A phenylalanine in a surface loop, next to a short helix bearing valine, leucine and histidine side chains, marked the binding site on rat fatty acid binding protein 2. The binder was a helical miniprotein of 93 residues. Every structure here was computed and every statement about binding was inferred from those structures, with nothing measured.

Target sequence: MAFDGTWKVDRNENYEKFMEKMGINVVKRKLGAHDNLKLTITQEGNKFTVKESSNFRNIDVVFELGVDFAYILGNCCHFTGTWTMEGNKLVGKFKRVDNGKELIAVREISGNELIQTYTYEGVEAKRIFKKE

Starting binder: SRRLRELLEELRKLIEEFRHFARIFAELLREIMRMRRELREEEGEGDDETREKREEIQEALEDLLEAAENLERNHPKKINRIMEEMREVEEEQ

Predicted starting complex, target first:
Amino acid sequence: MAFDGTWKVDRNENYEKFMEKMGINVVKRKLGAHDNLKLTITQEGNKFTVKESSNFRNIDVVFELGVDFAYILGNCCHFTGTWTMEGNKLVGKFKRVDNGKELIAVREISGNELIQTYTYEGVEAKRIFKKE
Amino acid sequence: SRRLRELLEELRKLIEEFRHFARIFAELLREIMRMRRELREEEGEGDDETREKREEIQEALEDLLEAAENLERNHPKKINRIMEEMREVEEEQ
Repeated sequence: MAFDGTWKVDRNENYEKFMEKMGINVVKRKLGAHDNLKLTITQEGNKFTVKESSNFRNIDVVFELGVDFAYILGNCCHFTGTWTMEGNKLVGKFKRVDNGKELIAVREISGNELIQTYTYEGVEAKRIFKKE
Repeated sequence: SRRLRELLEELRKLIEEFRHFARIFAELLREIMRMRRELREEEGEGDDETREKREEIQEALEDLLEAAENLERNHPKKINRIMEEMREVEEEQ
């Protein structure tokens, strides 16, 4: 499947500003920007398993397309929402539990890169991964 | 020889990673200490703004300590595994 594989973060764009907008403290922002995140993605039909591995934490995320689930972003911020496929893009639409504000996440493949784009309260950030 | 070179490069990257985080931790600790000093110099405690700043500083310090503990626990294990693989390669030659 197109997203299957192990993806290592190569670079970030505006990621610390995005985390600041979400209320993530300076330590978590700085360490998160240098976390050496890997995503190991396996898709079986509509079911995705995304293993997130970094210097500071490891978590397994399992979701099905179109089915609501809960996720904690940045070890701080609780969201509920749903991933769907829109064309060849994986689009996540989430609401923050404590204030109802929307987070949009998009994953797309561009050559040998996986591009993850976050949008929250008018701030856009990207984490760009290369396949291992 | 190629496998050994790959393991040596992996070790070099791991050591550079540790040094990089050590610099980040030192910088963050200095920033936290500066924030605490500035809050004390603002005088007065007990209003909502001052209390929120104190809690933010405390949370940041706790997060920094937790990150340092995780790195300290995990980093030697990675080094030891690489060194074991290098020893096995040398014994096969």

At the outset, the binder's first helix laid F21, I24, F25 and L28 across the target's helix, from V27 to H34, with F21 also reaching that loop phenylalanine, F56. Binder E17 and H20 added hydrogen bonds. From the binder's second helix, D63 and L64 met target V27, while A67 met target F56. Each mutant was compared with the working design, the best one found up to that point.

The first mutant, A67S, had weaker predicted binding. Serine touched target F56 just as alanine had, so the contacts did not explain the loss. A hydroxyl may have been unwelcome beside the aromatic ring, and serine also supports a helix less well than alanine.

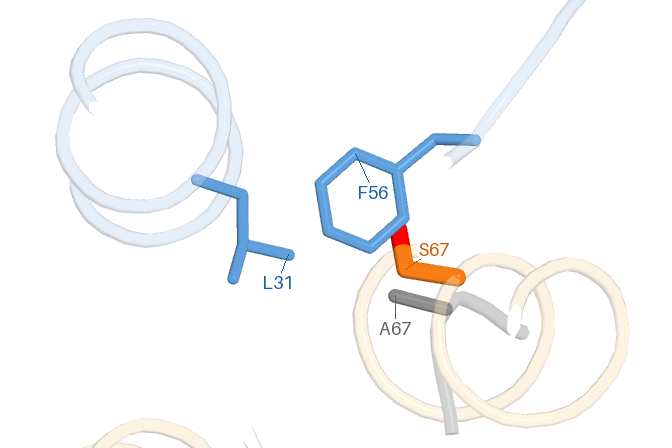
A67S near target L31 and F56, with the old side chain in gray, the new one in orange and target residues in blue. Only one of the repeated predictions is pictured each time, with dashes for its possible hydrogen bonds; some don't hold up in repeat predictions, and the text doesn't count them.

With N74R, in the second helix, predicted affinity stayed about level. The asparagine had no consistent partner, whereas arginine hydrogen-bonded to the backbone of target F56 and lay against target R57. Meanwhile binder E17 lost its bond to target N36, so gains and losses may have cancelled. The mutation was not kept.

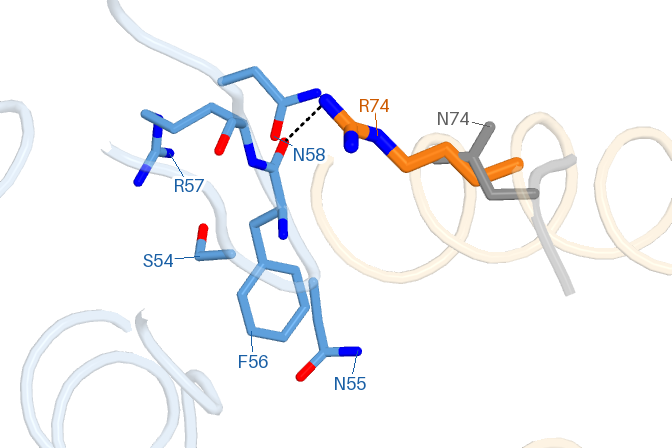
N74R beside the target stretch from S54 to N58.

L28T lowered predicted affinity. The leucine had nestled among target V27, K30 and L31, and with threonine the complex could not be modelled reliably. A shorter, partly polar side chain probably could not cover this greasy patch, which includes the hydrocarbon stem of the lysine.

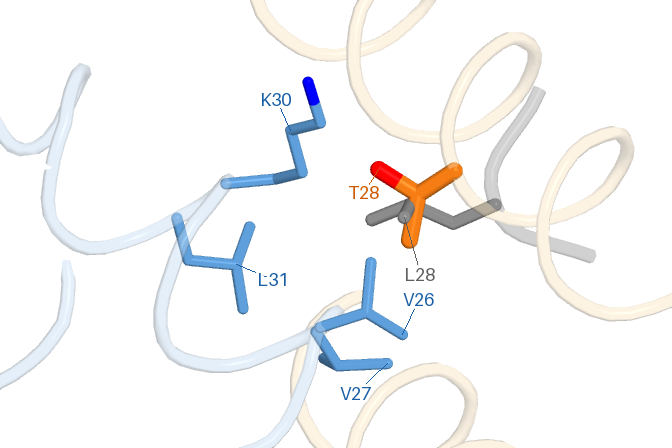
L28T with target V26, V27, K30 and L31.

Reversing a charge in the first helix with E17K weakened predicted binding. Glutamate had hydrogen-bonded to target N36 and N55, but lysine only grazed them, and a new bond from binder N74 to the backbone of target N55 did not compensate. A carboxylate accepts hydrogen bonds from asparagine amides, a role that lysine cannot fill.

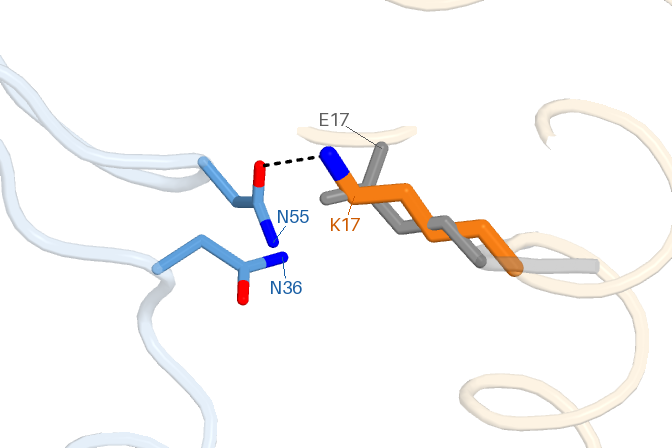
E17K with target N36 and N55.

For I32H, predicted affinity fell sharply. This was surprising, since the isoleucine, in the first helix, only brushed target V27. The mutant had no trustworthy docked arrangement, and so slight a contact hardly accounted for that. The isoleucine may have mattered more for holding the binder's own helices together.

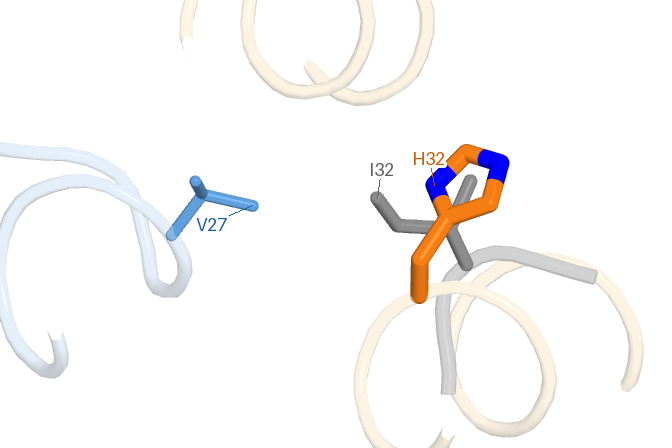
I32H near target V27.

L28W made predicted binding much weaker. The leucine's fit against target V27, K30 and L31 gave way to an uncertain placement of the binder. Taken with the threonine result, this suggested a space of limited size, which a rigid indole overfilled.

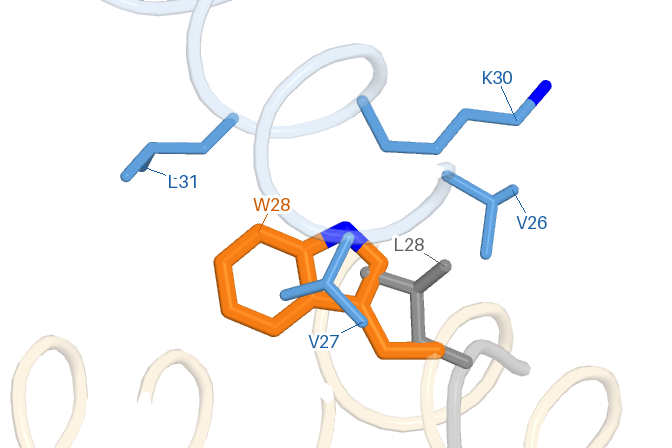
L28W with target V26, V27, K30 and L31.

After I24P, predicted affinity decreased steeply. Isoleucine had rested against target H34, and the proline mutant could not be docked with any certainty. Proline lacks the amide hydrogen that a helical backbone needs, so it probably distorted the helix carrying much of the interface.

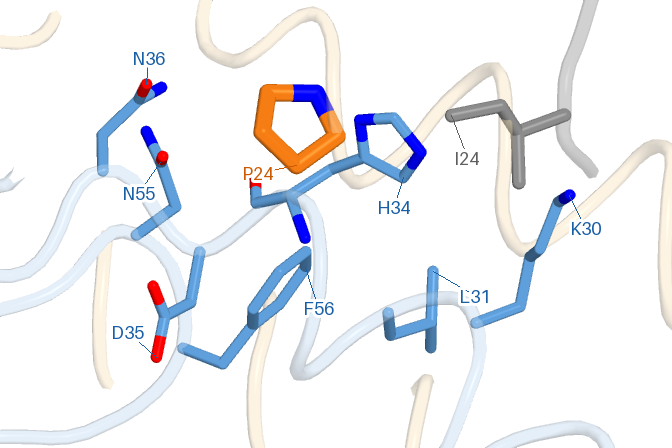
I24P laid onto the earlier design's pose, with target K30, L31, H34, D35, N36, N55 and F56.

A60L, in the second helix, raised predicted affinity. Alanine had scarcely reached target N25 and V27, whereas leucine settled against both and against V26 as well. Binder H20 also drew snugly against target H34. The longer side chain seemed to cover hydrophobic surface left open at the start of the target's helix, and this mutant became the working design.

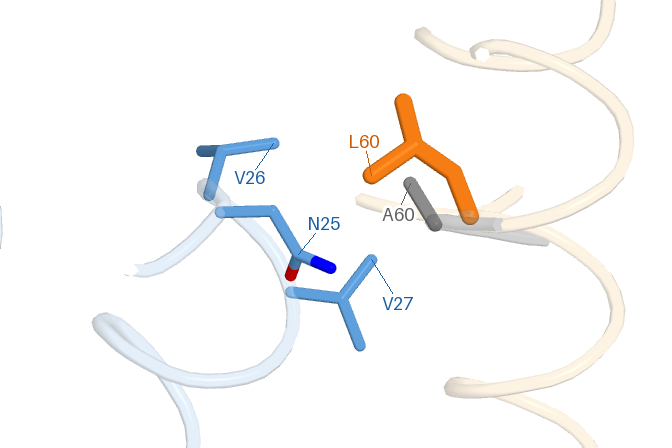
A60L with target N25, V26 and V27.

With F21M added, predicted binding was stronger. Phenylalanine had touched target L31, H34, N55 and F56, while methionine kept only H34 and F56. Elsewhere, binder K78 gained a hydrogen bond to the backbone of target S54, and binder N70 lost one to the backbone of target F56. These changes offered no clear explanation, though a flexible side chain may have fitted between the target's rings more easily than another ring did. M21 joined L60 in the working design.

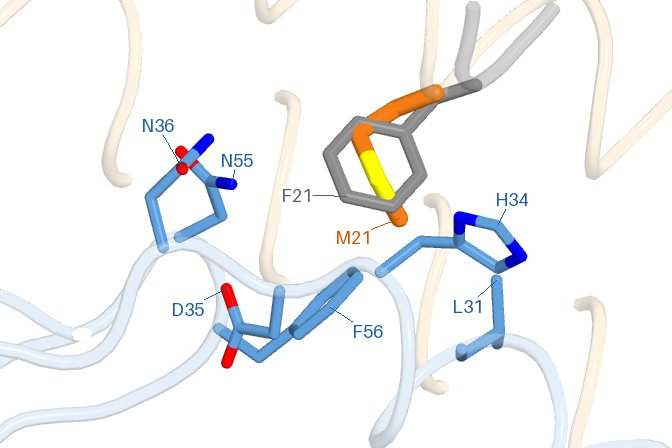
F21M with target L31, H34, D35, N36, N55 and F56.

A67H left predicted affinity essentially unchanged. Histidine kept the contact with target F56 and extended to L31, and binder D63 leaned onto target V27, but binder K78 lost its bond to target S54. Since serine had done worse here, polarity alone was not the issue; perhaps the ring offered enough extra surface to pay for burying polar atoms. Alanine stayed.

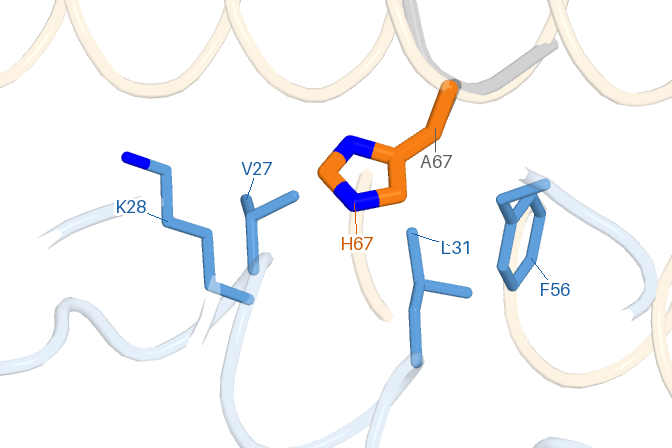
A67H with target V27, K28, L31 and F56.

The H20V mutant had about the same predicted binding as the working design. Histidine had both touched and hydrogen-bonded to target H34, while valine made no lasting contact, and the bond from binder K78 to target S54 also disappeared. These polar interactions apparently added little, perhaps because water could replace them. The working design kept H20.

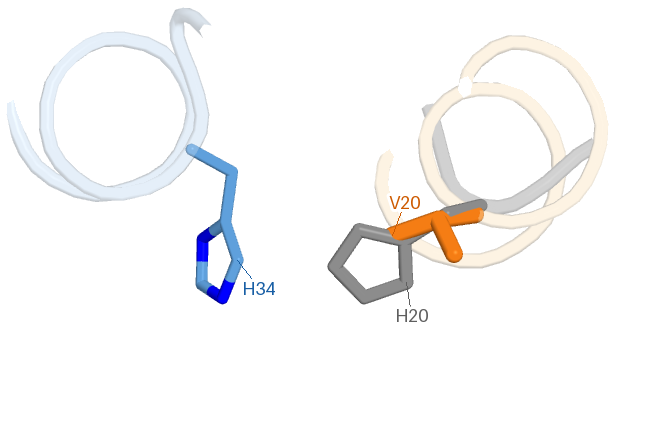
H20V beside target H34.

On making L28F, predicted affinity dropped a long way. Once again, removing the leucine from target V27, K30 and L31 left the binder without a dependable modelled position. Phenylalanine is thoroughly hydrophobic, so shape was the likely problem: both aromatic rings had fared worse than the undersized threonine.

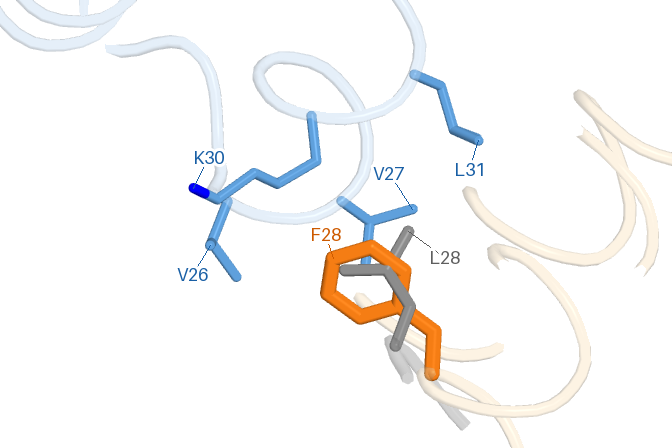
L28F with target V26, V27, K30 and L31.

I32A decreased predicted affinity. The faint contact with target V27 vanished, and binder N74 picked up a hydrogen bond to target N58. The loss was milder than with histidine, as might be expected if alanine left a gap in a nonpolar space where a polar ring was more disruptive.

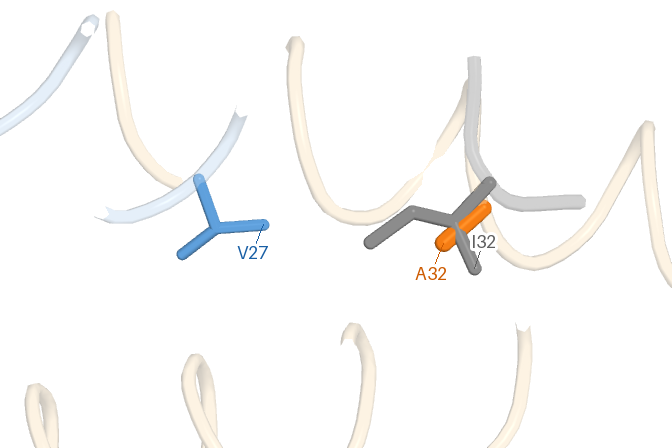
I32A near target V27.

Trimming a side chain with I24V made no real difference to predicted binding. Valine lay against target H34 as isoleucine had. This supported the idea that proline's damage came through the backbone, since a slightly smaller hydrophobic residue was tolerated. Isoleucine was retained.

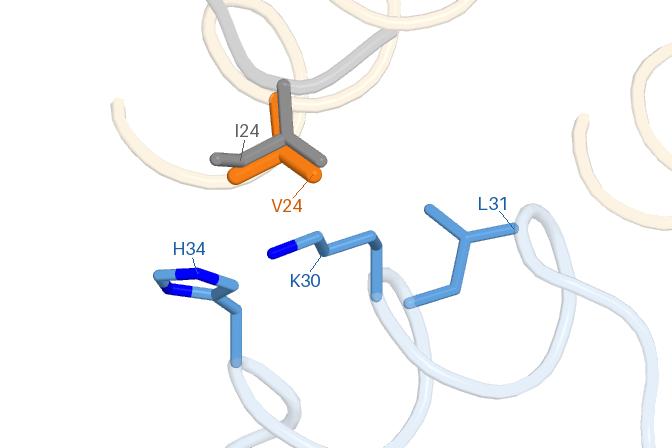
I24V with target K30, L31 and H34.

K78R, in the second helix, held predicted affinity roughly steady. Arginine reproduced the lysine's hydrogen bonds to target N55 and the backbone of S54. Binder N74 gained contacts with those same residues and binder D63 lay against target K28, while binder E17 lost its bond to target N36. Either long, basic donor seemed adequate, and lysine remained.

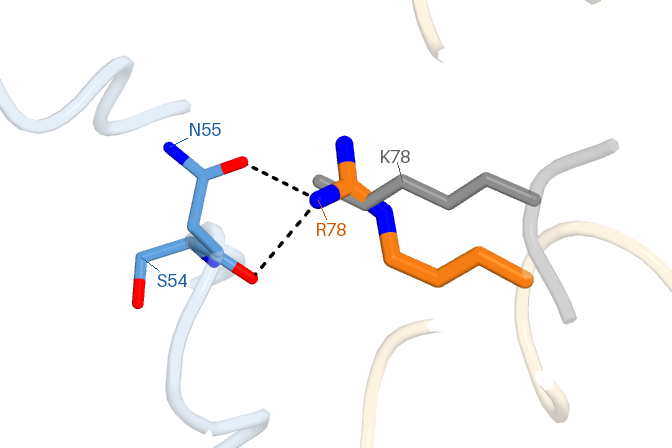
K78R with target S54 and N55.

With I32R, predicted binding was far weaker. Arginine found no regular partner on the target, and the only gain was binder D63 resting against target V27. As with histidine and alanine, the interface gave little explanation. All three results fitted a position needing nonpolar bulk, probably within the binder's fold, where a buried charge would be especially costly.

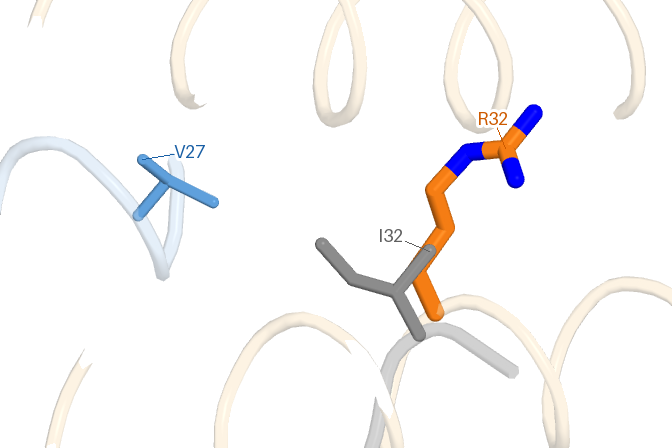
I32R near target V27.

For N70I, in the second helix, predicted affinity increased. Both side chains lay against target F56, and the bond from binder K78 to target S54 was lost. The asparagine's hydrogen bond to the target backbone had already gone with F21M, so isoleucine probably replaced a poorly satisfied amide with a better partner for the ring. I70 was carried into the working design.

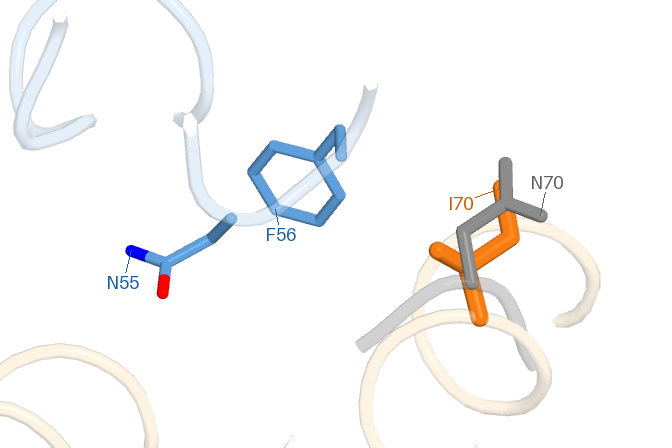
N70I with target N55 and F56.

Tried again on this background, N74R did not appreciably shift predicted affinity. Asparagine now hydrogen-bonded to the backbone of target N55. Arginine kept that bond, added others to target N58 and the S54 backbone, and stretched along target N55, F56 and R57. The cost of ordering and dehydrating a long, charged side chain may have offset this richer network, and it was not adopted.

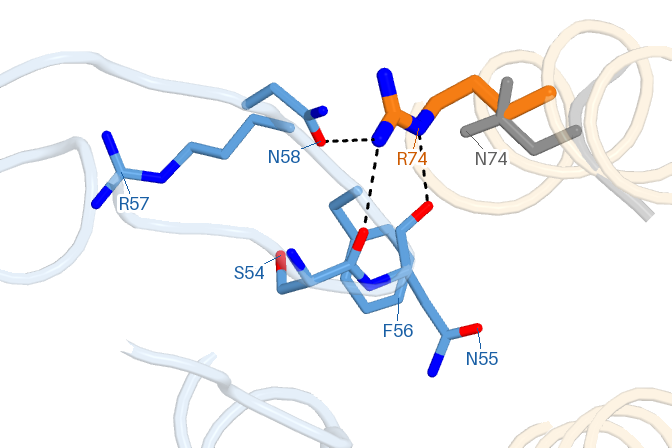
N74R alongside target S54, N55, F56, R57 and N58.

N74G likewise left predicted binding about where it was. Glycine gave up the bond to the backbone of target N55 and made no consistent contact of its own. With neither adding nor removing contacts having much effect, position 74 appeared to contribute little, and asparagine stayed.

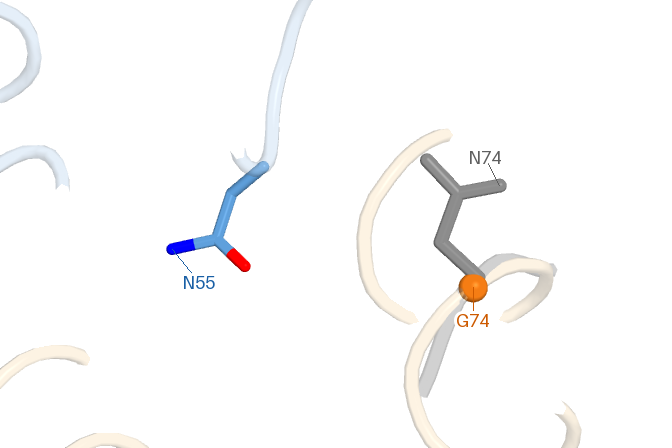
N74G beside target N55.

The best design overall combined A60L, F21M and N70I. Its predicted binding was much stronger than that of the starting binder, and its interface was modelled with confidence.

Final binder: SRRLRELLEELRKLIEEFRHMARIFAELLREIMRMRRELREEEGEGDDETREKREEIQELLEDLLEAAEILERNHPKKINRIMEEMREVEEEQ

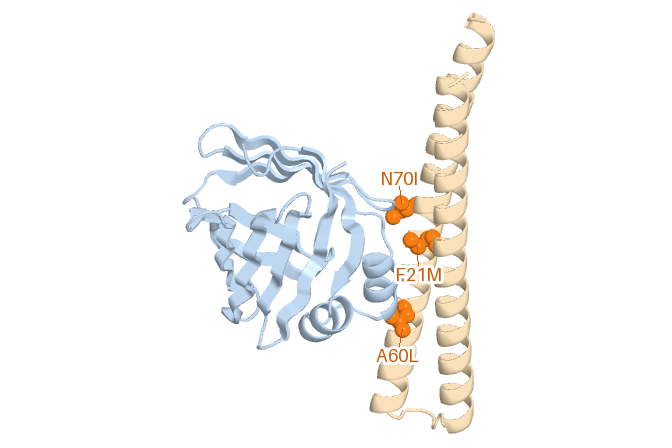
The final complex, with the target in pale blue, the binder in pale orange and the side chains that differ from the start as orange spheres.

Overall, the predictions favored well-fitted nonpolar side chains over the target's helix and around F56. On the helix, they favored leucine at binder position 28 against target V27, K30 and L31, leucine at 60 against target N25, V26 and V27, and isoleucine or valine at 24 against target H34. Around target F56, they preferred methionine at binder position 21 and isoleucine at 70, with alanine or histidine at 67. Binder F25, D63, L64 and L71 completed this surface but were never varied.

Among the binder's polar positions, the predictions preferred glutamate to lysine at 17, where it finally bonded to target N36 and formed a salt bridge with target K8. Positions 20, 74 and 78 tolerated the changes tried, and extra hydrogen bonds there brought no clear predicted gain. The choices to avoid were aromatics or threonine at 28, proline at 24, serine at 67, and small or polar replacements for binder I32, which mattered despite hardly reaching the target.